# Fitting a nanobody to the helices and strands of TolA

This site on TolA, a cell envelope integrity protein of Enterobacterales, poses a mixed chemical problem. Its helices and strands carry greasy side chains among polar and charged ones, so a binder must cover the former while replacing any hydrogen bonds to water that it takes from the latter.

Target sequence: MRILIFVVLLLSGCAAPKHPRNHVNVPPPPVVTDLHSYIVGINYAITTQLFDADTYAGKTCDVRLDLDEKGQLTGLHVLTGDPSLCTAASDAVRNAKLPAPPSQEINKMLMHPVLHFAPEK

Starting nanobody (VHH): QLQLVETGGGLVKPGGSLRLSCVVSGFTFDDYIDAWVRQAPGKELEWVSSIDSSDGKTYYEDSVKGRFTISTDNAKNTLYLQMSSLKPEDTAVYYCARIDIIIGFPINPNKHWGQGTQVTVSS

Co-folded model of the target and the binder:
Amino acid sequence: MRILIFVVLLLSGCAAPKHPRNHVNVPPPPVVTDLHSYIVGINYAITTQLFDADTYAGKTCDVRLDLDEKGQLTGLHVLTGDPSLCTAASDAVRNAKLPAPPSQEINKMLMHPVLHFAPEK
Amino acid sequence: QLQLVETGGGLVKPGGSLRLSCVVSGFTFDDYIDAWVRQAPGKELEWVSSIDSSDGKTYYEDSVKGRFTISTDNAKNTLYLQMSSLKPEDTAVYYCARIDIIIGFPINPNKHWGQGTQVTVSS
């Protein structure tokens, strides 16, 4: 009497569902010393947490952040945009390690920044 | 692409006044921050003043508070810097900028600077 035991190997696809897909030529994180490098630092911190961005090509989302005096997230407000992109954008912002502002004046200027998400094809 | 053109610089004596203008053209989002920055010879870029387009709030670097006034004319898409009580240490090239925070790769540093306008404060 031969007992055939079918071991079903569930080889699920190993695709990680939420990671950046295109890091070719990604610059290193900027050293934040002025307004320009602070803006680049914010962009870098959030963009590296926005997974599968190409799947949202042609869609937009605008969010307003509230930041404290150390540049840390204290509030997030979706203003307008595609619901699926805005969910992904909000998650990316919440997961981002936002840079400290380089001065008190720059912090005051950008305590309530509006971020524009408009992924391209 | 945004284009910004600064005008209104010149030579002025200490205590004098100048009004800088920056004409902005091209596409932008509804909410942004307009700024003036300056660079004196051999110095780093210094932030001078900003205005938030969404609520009209203004911000100034400490050394220019009470002497400089930032404003906009949205009908002309023009940013202004009214400078008064000018000092020799205000001598610099002044640039205007529109600060859009666009999220994505590649990270393009927005080159939303104008060509600059020279301000010289000298006896």

The structures and binding effects described here are all computed predictions, and none is an experimental finding. Residues are numbered sequentially along each chain, not by an antibody scheme. Every edit is made in the binder, whose variable loops are CDR1, CDR2 and CDR3. Each step begins from the best design so far, called the reference, and only an improvement replaces it.

## CDR3 and CDR2 contacts

Step 1 is Ile102→Asn in CDR3, where the isoleucine's backbone hydrogen-bonds to target Asn43. How should this variant rank against the reference in predicted binding?

Prediction: Below the reference. The variant cannot be placed reliably on TolA. Asparagine could offer the same backbone bond, so that contact does not explain the drop.

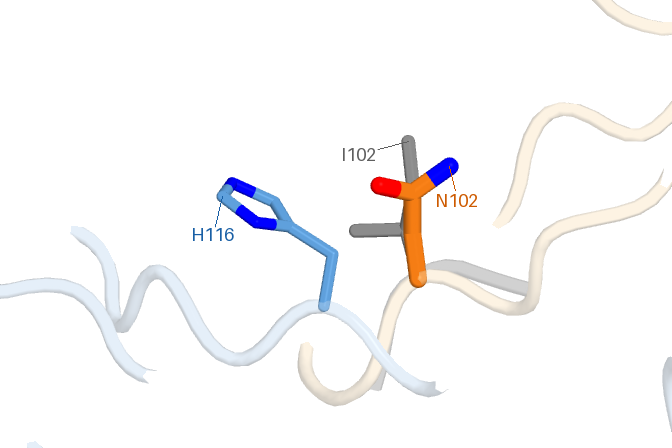
Ile102→Asn near target His116, with the old side chain gray, the new one orange and target residues blue. Only one of the repeated predictions is pictured each time, with dashes for its possible hydrogen bonds; the text follows the consensus of the predictions, so the two can differ.

Step 2 is Ser54→Gln in CDR2, where the serine grazes target Arg64. Does the variant represent an improvement in modelled binding?

Prediction: No, a regression. Its position on the target is uncertain. The longer glutamine may need more room than this spot offers.

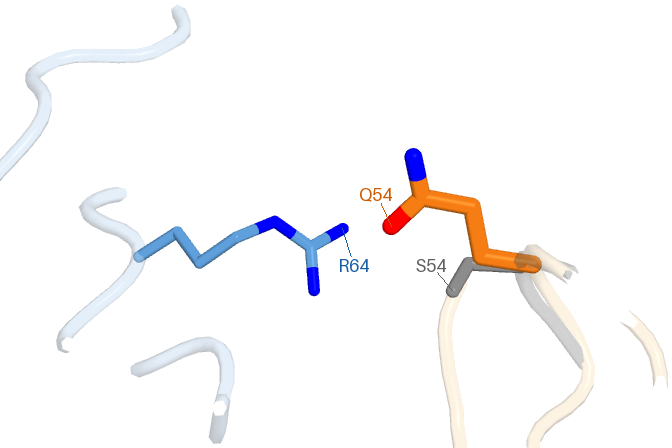
Ser54→Gln beside target Arg64.

Step 3 is Phe105→Pro in CDR3, replacing a ring that rests against target Val26, Thr47 and Thr48. Is this expected to weaken or strengthen binding?

Prediction: Neither; it holds steady, and Phe105 stays. Proline meets target Thr47, Ala53 and Pro119, and the loop gains backbone bonds to target Ala118 and Glu120. Binder Gly104, however, loses its bonds to target Asn43 and Thr47, so gains and losses may cancel.

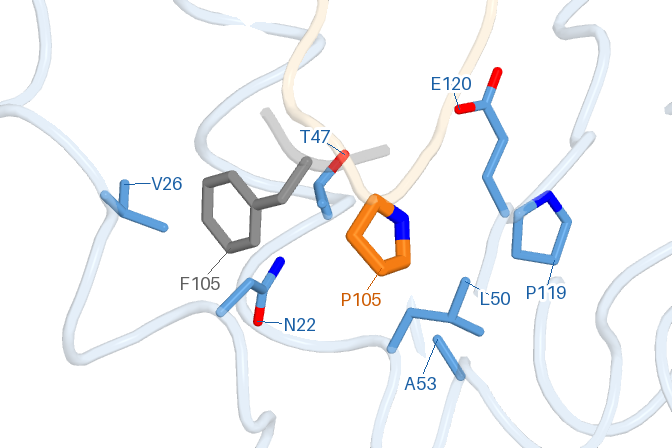
Phe105→Pro among target residues including Val26, Thr47, Ala53, Pro119 and Glu120.

Step 4 combines Gly104→Asp and Asn110→Tyr in CDR3. The glycine's backbone hydrogen-bonds to target Asn43 and Thr47, while the asparagine has no lasting contact. Where should the pair rank in predicted binding?

Prediction: Below the reference, with no dependable bound structure. A charged side chain may be hard to fit where glycine approaches the target helix, but the tyrosine could also be responsible.

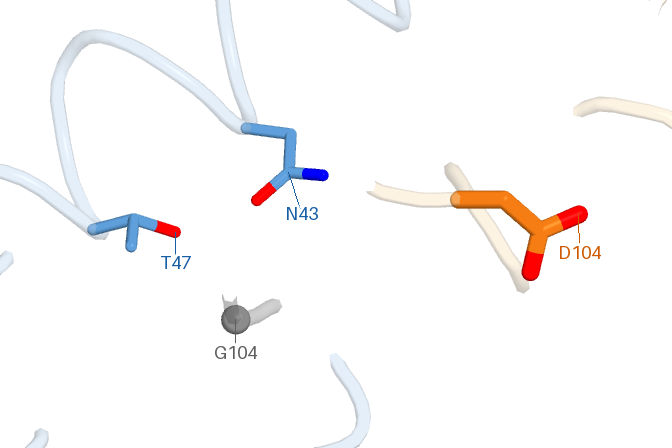
Gly104→Asp beside target Asn43 and Thr47.

Step 5 is Ile103→Leu. This CDR3 isoleucine nestles among target Asn43, Ile46, Thr47, Leu115 and Phe117, and its backbone pairs with that of target His116. Does leucine improve modelled binding?

Prediction: No, a regression, and no clear binding arrangement emerges. The two side chains share size and greasiness but branch at different carbons, which suggests that shape matters in this space between helix and strand.

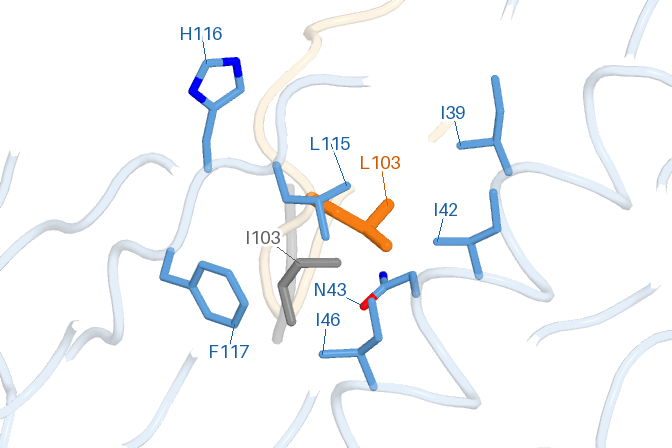
Ile103→Leu with target residues including Asn43, Ile46, Leu115 and Phe117.

## The target strands and the neighboring helix

Step 6 is Asp31→Asn in CDR1. The aspartate lies against target Val114 and makes a backbone hydrogen bond with target His116. Is the edit predicted to weaken or strengthen binding?

Prediction: It strengthens binding, and Asn31 enters the reference. The binder shifts, and Asn31 now touches target Leu79 and makes a backbone hydrogen bond with target Arg64. Binder Tyr32 settles against target Asp62 and Leu79, while binder Ile107 leaves target Tyr44. Removing a negative charge plausibly lets CDR1 approach the acidic target Asp62.

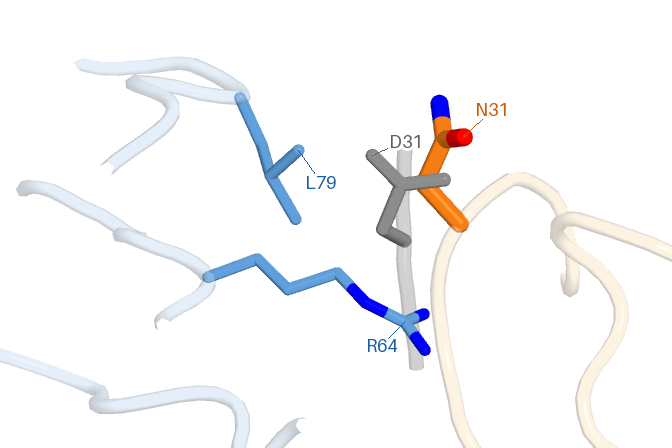
Asp31→Asn with target Arg64 and Leu79.

Step 7 pairs Tyr32→Lys in CDR1 with Gly104→Ser in CDR3. The tyrosine hydrogen-bonds to target Asp62 and lies against it and target Leu79 and Val114; the glycine bonds to target Asn43 and Thr47. How should this variant rank in predicted binding?

Prediction: Far below the reference, without a trustworthy placement. As in step 4, a drop accompanies the replacement of Gly104, hinting that the loop needs glycine's small size or flexibility, though neither step isolates it.

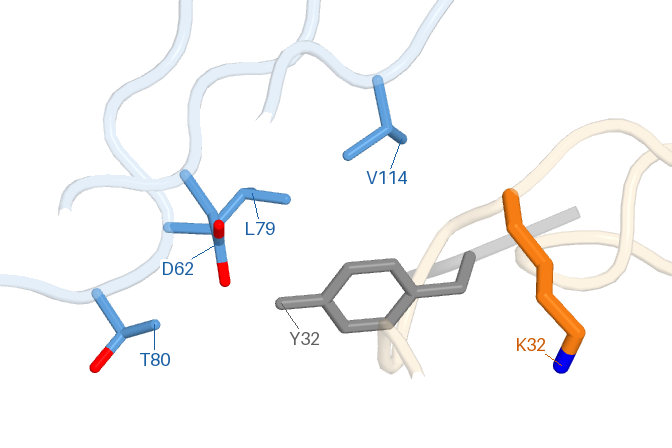
Tyr32→Lys with target Asp62, Leu79, Thr80 and Val114.

Step 8 makes Ile101→Phe and Ile103→Glu in CDR3. Binder Ile101 contacts target Ile39, Ile42 and Leu115, and its backbone pairs with target Val114 and His116. Binder Ile103 sits as in step 5. Is the variant an improvement in computed binding?

Prediction: No, a large regression, and the complex is too uncertain to interpret. Phenylalanine may crowd the site, and glutamate would put a charge among greasy side chains. Either could account for the loss.

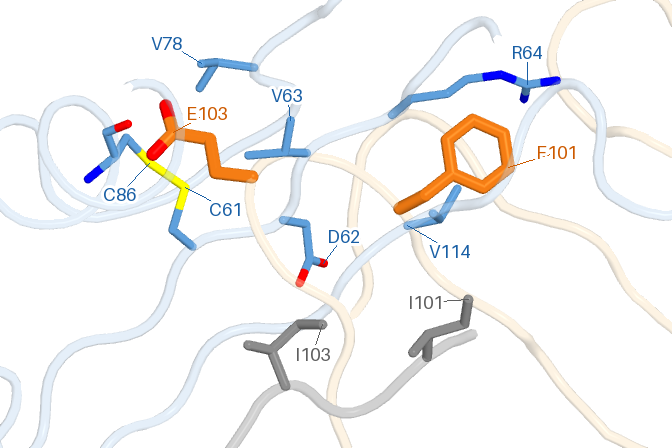
The Ile101→Phe and Ile103→Glu variant, with target residues including Asp62, Arg64 and Val114.

Step 9 joins Tyr32→Glu in CDR1 with Lys111→Pro in CDR3. The tyrosine still engages target Asp62, Leu79 and Val114, and the lysine has no consistent partner. Should the pair weaken or strengthen modelled binding?

Prediction: It strengthens binding, and both edits are carried forward. The binder shifts again: Pro111 sits against target Leu35 and Ile39, while Glu32 only brushes target Val114. Binder Asn31 gains a hydrogen bond to target Asp62 and binder Phe29 meets target His116, although hydrogen bonds to target Arg64 are lost. Proline's nonpolar ring plausibly suits that helical patch, but its share of the gain is not isolated.

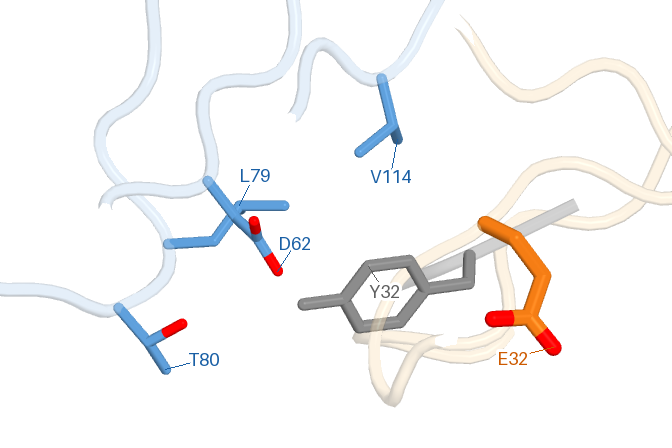
Tyr32→Glu with target Asp62, Leu79, Thr80 and Val114.

## Around target His112, His116 and Val40

Step 10 combines Tyr59→His in CDR2 with Pro106→Asn in CDR3. The tyrosine leans on target His112, and the proline has no persistent contact. Where should the variant rank in predicted binding?

Prediction: Far below the reference. No reliable complex emerges. Histidine may pack less well, or losing proline may loosen CDR3; the two effects cannot be separated.

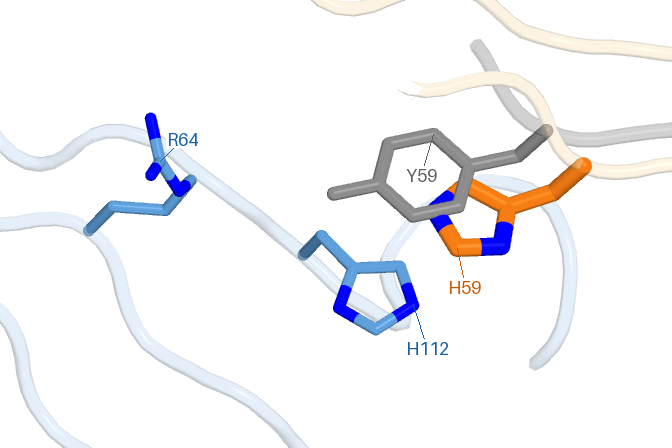
Tyr59→His with target Arg64 and His112.

Step 11 is Phe29→Leu in CDR1, where the ring lies against target His116. Does this represent an improvement in predicted binding?

Prediction: No, a regression. Leucine finds no stable contact, binder Asn31 loses hold of target Leu79 and Thr80, and binder Val37 leaves target Met109. The shorter, branched side chain may fail to reach the histidine, unsettling CDR1.

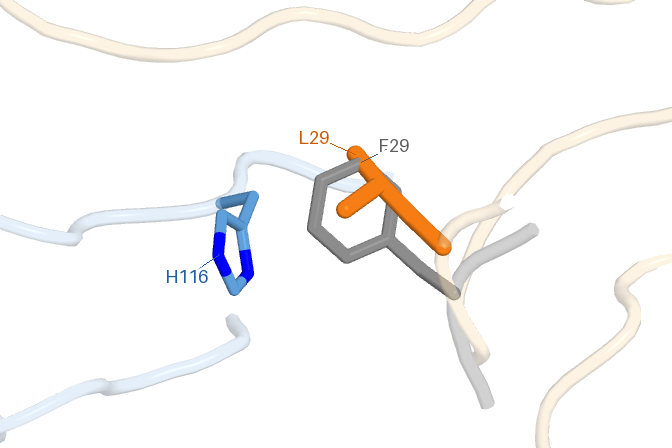
Phe29→Leu beside target His116.

Step 12 makes Glu32→Tyr in CDR1 and Ile107→Pro in CDR3. The glutamate skims target Val114, and the isoleucine contacts target Val40 and Asn43. Are these edits expected to weaken or strengthen binding?

Prediction: They strengthen it, and both join the reference. The restored Tyr32 also just skims target Val114, Pro107 keeps the contact with target Val40, and binder Ile102 loses its bond to target Asn43. These contacts do not explain the gain. Proline may stiffen the loop in a useful shape, but neither edit is tested alone.

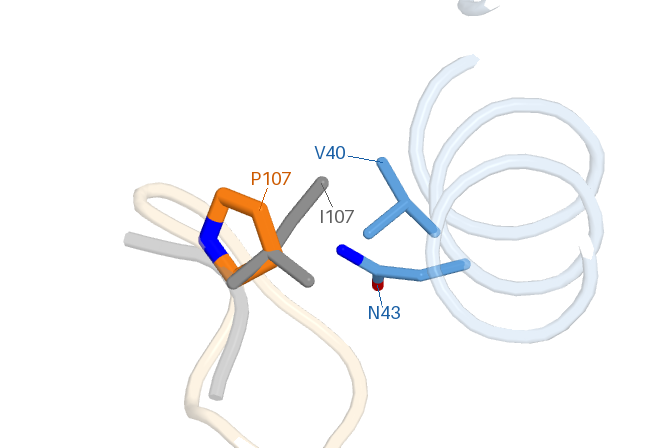
Ile107→Pro with target Val40 and Asn43.

## CDR1, CDR2 and the flanks of CDR3

Step 13 is Asn31→Trp in CDR1. The asparagine hydrogen-bonds to target Asp62 and Thr80 and touches target Leu79. How should the variant rank in computed binding?

Prediction: Far below the reference. Tryptophan lies on target Pro113 and Val114 instead. Binder Asp52 loses its salt bridge to target Arg64, and binder Ile33 and Val37 part from target Val114 and Met109, respectively. The bulky ring probably cannot fit the asparagine's polar niche.

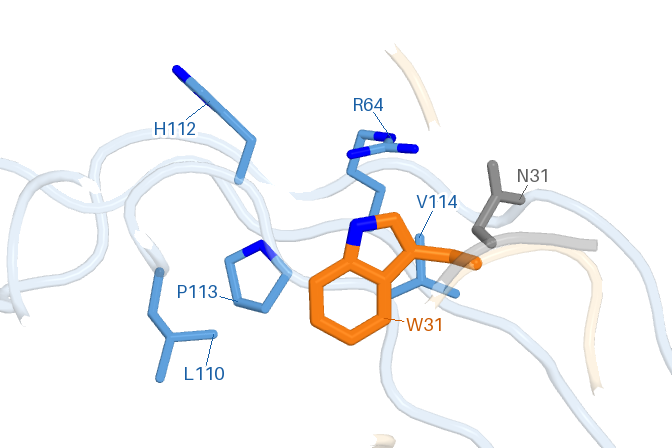
Asn31→Trp with target residues including Arg64, Pro113 and Val114.

Step 14 is Asn110→Gln in CDR3, where the asparagine only just reaches target His36. Does it improve modelled binding?

Prediction: No; binding is neither better nor worse, and Asn110 stays. Glutamine contacts target Ile39, suggesting that there is room for a longer amide but little to gain from it.

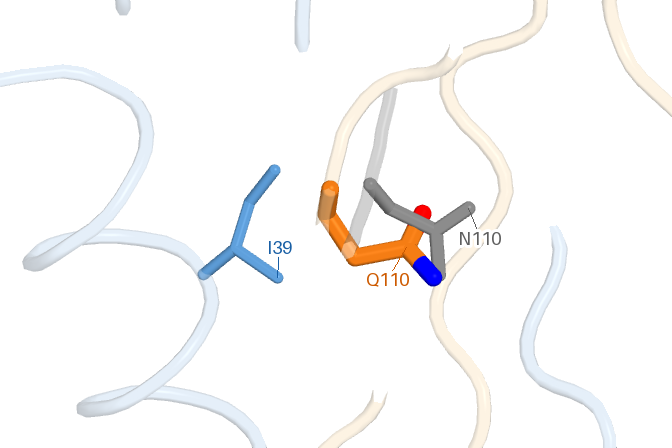
Asn110→Gln beside target Ile39.

Step 15 is Asp100→Trp in CDR3, where the aspartate rests on target His116. Is this predicted to weaken or strengthen binding?

Prediction: Neither; it is steady, and the edit is not kept. Tryptophan makes only glancing contact with target Val114, binder Asn31 loses its bond to target Thr80, and binder Pro107 leaves target Val40. The contacts do not show why these losses cost so little.

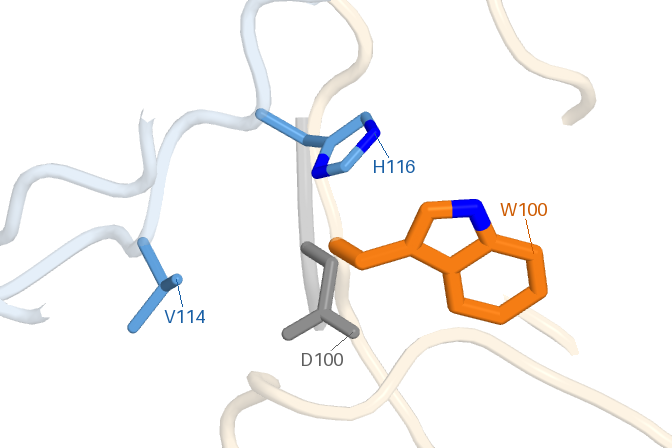
Asp100→Trp with target Val114 and His116.

Step 16 pairs Phe29→Met in CDR1 with Tyr59→Asp in CDR2. The old rings contact target His116 and His112, respectively. Where should the pair rank in predicted binding?

Prediction: Far below the reference. Methionine still reaches target His116, but the new aspartate has no lasting partner. Binder Glu46, Asp100 and Phe105 also lose contact with target Glu105, His116 and Thr47, respectively. Removing Tyr59 is the likelier cause, consistent with step 10, though it is never tested alone.

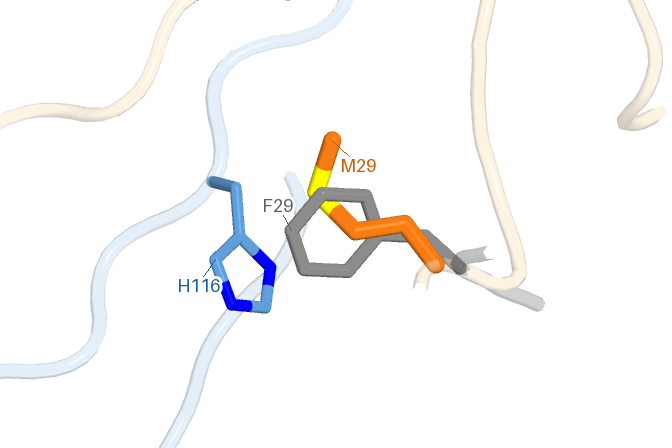
Phe29→Met beside target His116.

Step 17 combines Asn31→His in CDR1 with Ile99→Leu in CDR3. The asparagine bonds to target Asp62 and Thr80 beside target Leu79, and the isoleucine touches target Leu110. Is this an improvement in modelled binding?

Prediction: No; binding is about the same, and the reference stands. Histidine lies against target Asp62, Leu79 and Thr80, with a backbone hydrogen bond to target His116, while leucine meets target Met109. Unlike tryptophan, this smaller polar ring appears to fit the asparagine's niche.

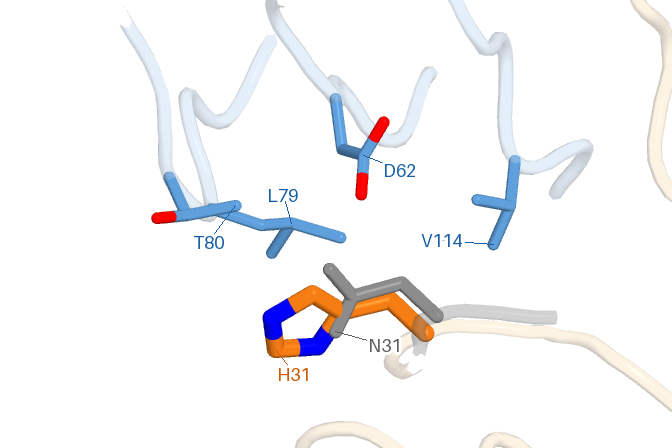
Asn31→His with target Asp62, Leu79, Thr80 and Val114.

## The whole interface

The best design is the reference from step 12, which ranks far above the start in predicted binding and has a confidently modelled interface. It carries Asp31→Asn, Ile107→Pro and Lys111→Pro, with position 32 back at tyrosine.

Its sequence: QLQLVETGGGLVKPGGSLRLSCVVSGFTFDNYIDAWVRQAPGKELEWVSSIDSSDGKTYYEDSVKGRFTISTDNAKNTLYLQMSSLKPEDTAVYYCARIDIIIGFPPNPNPHWGQGTQVTVSS

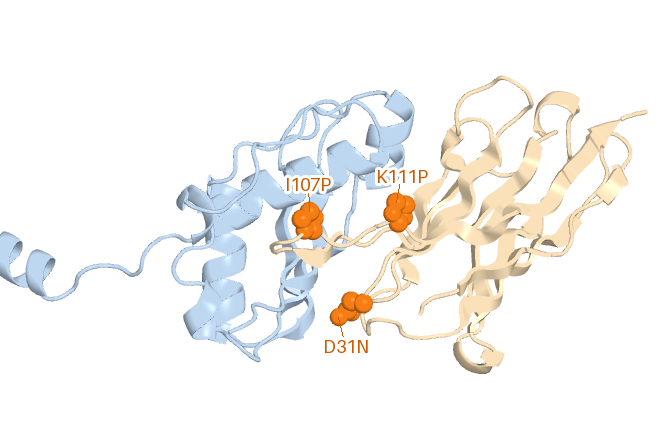
The final complex, with TolA pale blue, the binder pale orange and side chains that differ from the start as orange spheres.

The predictions favor a CDR3 that pairs its backbone with the target strand at Val114 and His116 and sets binder Ile101 and Ile103 between that strand and the helix. Even leucine does worse at 103. They also favor keeping binder Ile102 and, on evidence from paired edits only, Gly104. Prolines at binder positions 107 and 111 offer compact nonpolar surfaces to target Val40 and Leu35, though each arrives with another edit.

In CDR1, the predictions favor phenylalanine at 29 against target His116 and a neutral, modestly sized polar residue at 31 beside target Asp62 and Thr80. In CDR2, they favor a small serine at 54 and probably tyrosine at 59, with binder Asp52 supplying a salt bridge to target Arg64. The binder's framework adds Val37 and Trp47 against target Met109, although no edit tests them.

Binder positions 100, 105 and 110 tolerate the single edits tried, without predicted gain. The changes to avoid, by these predictions, are negative charge or great bulk at 31, a longer side chain at 54, loss of the rings at 29 and 59, and reshaping or charging the stretch from 101 to 104.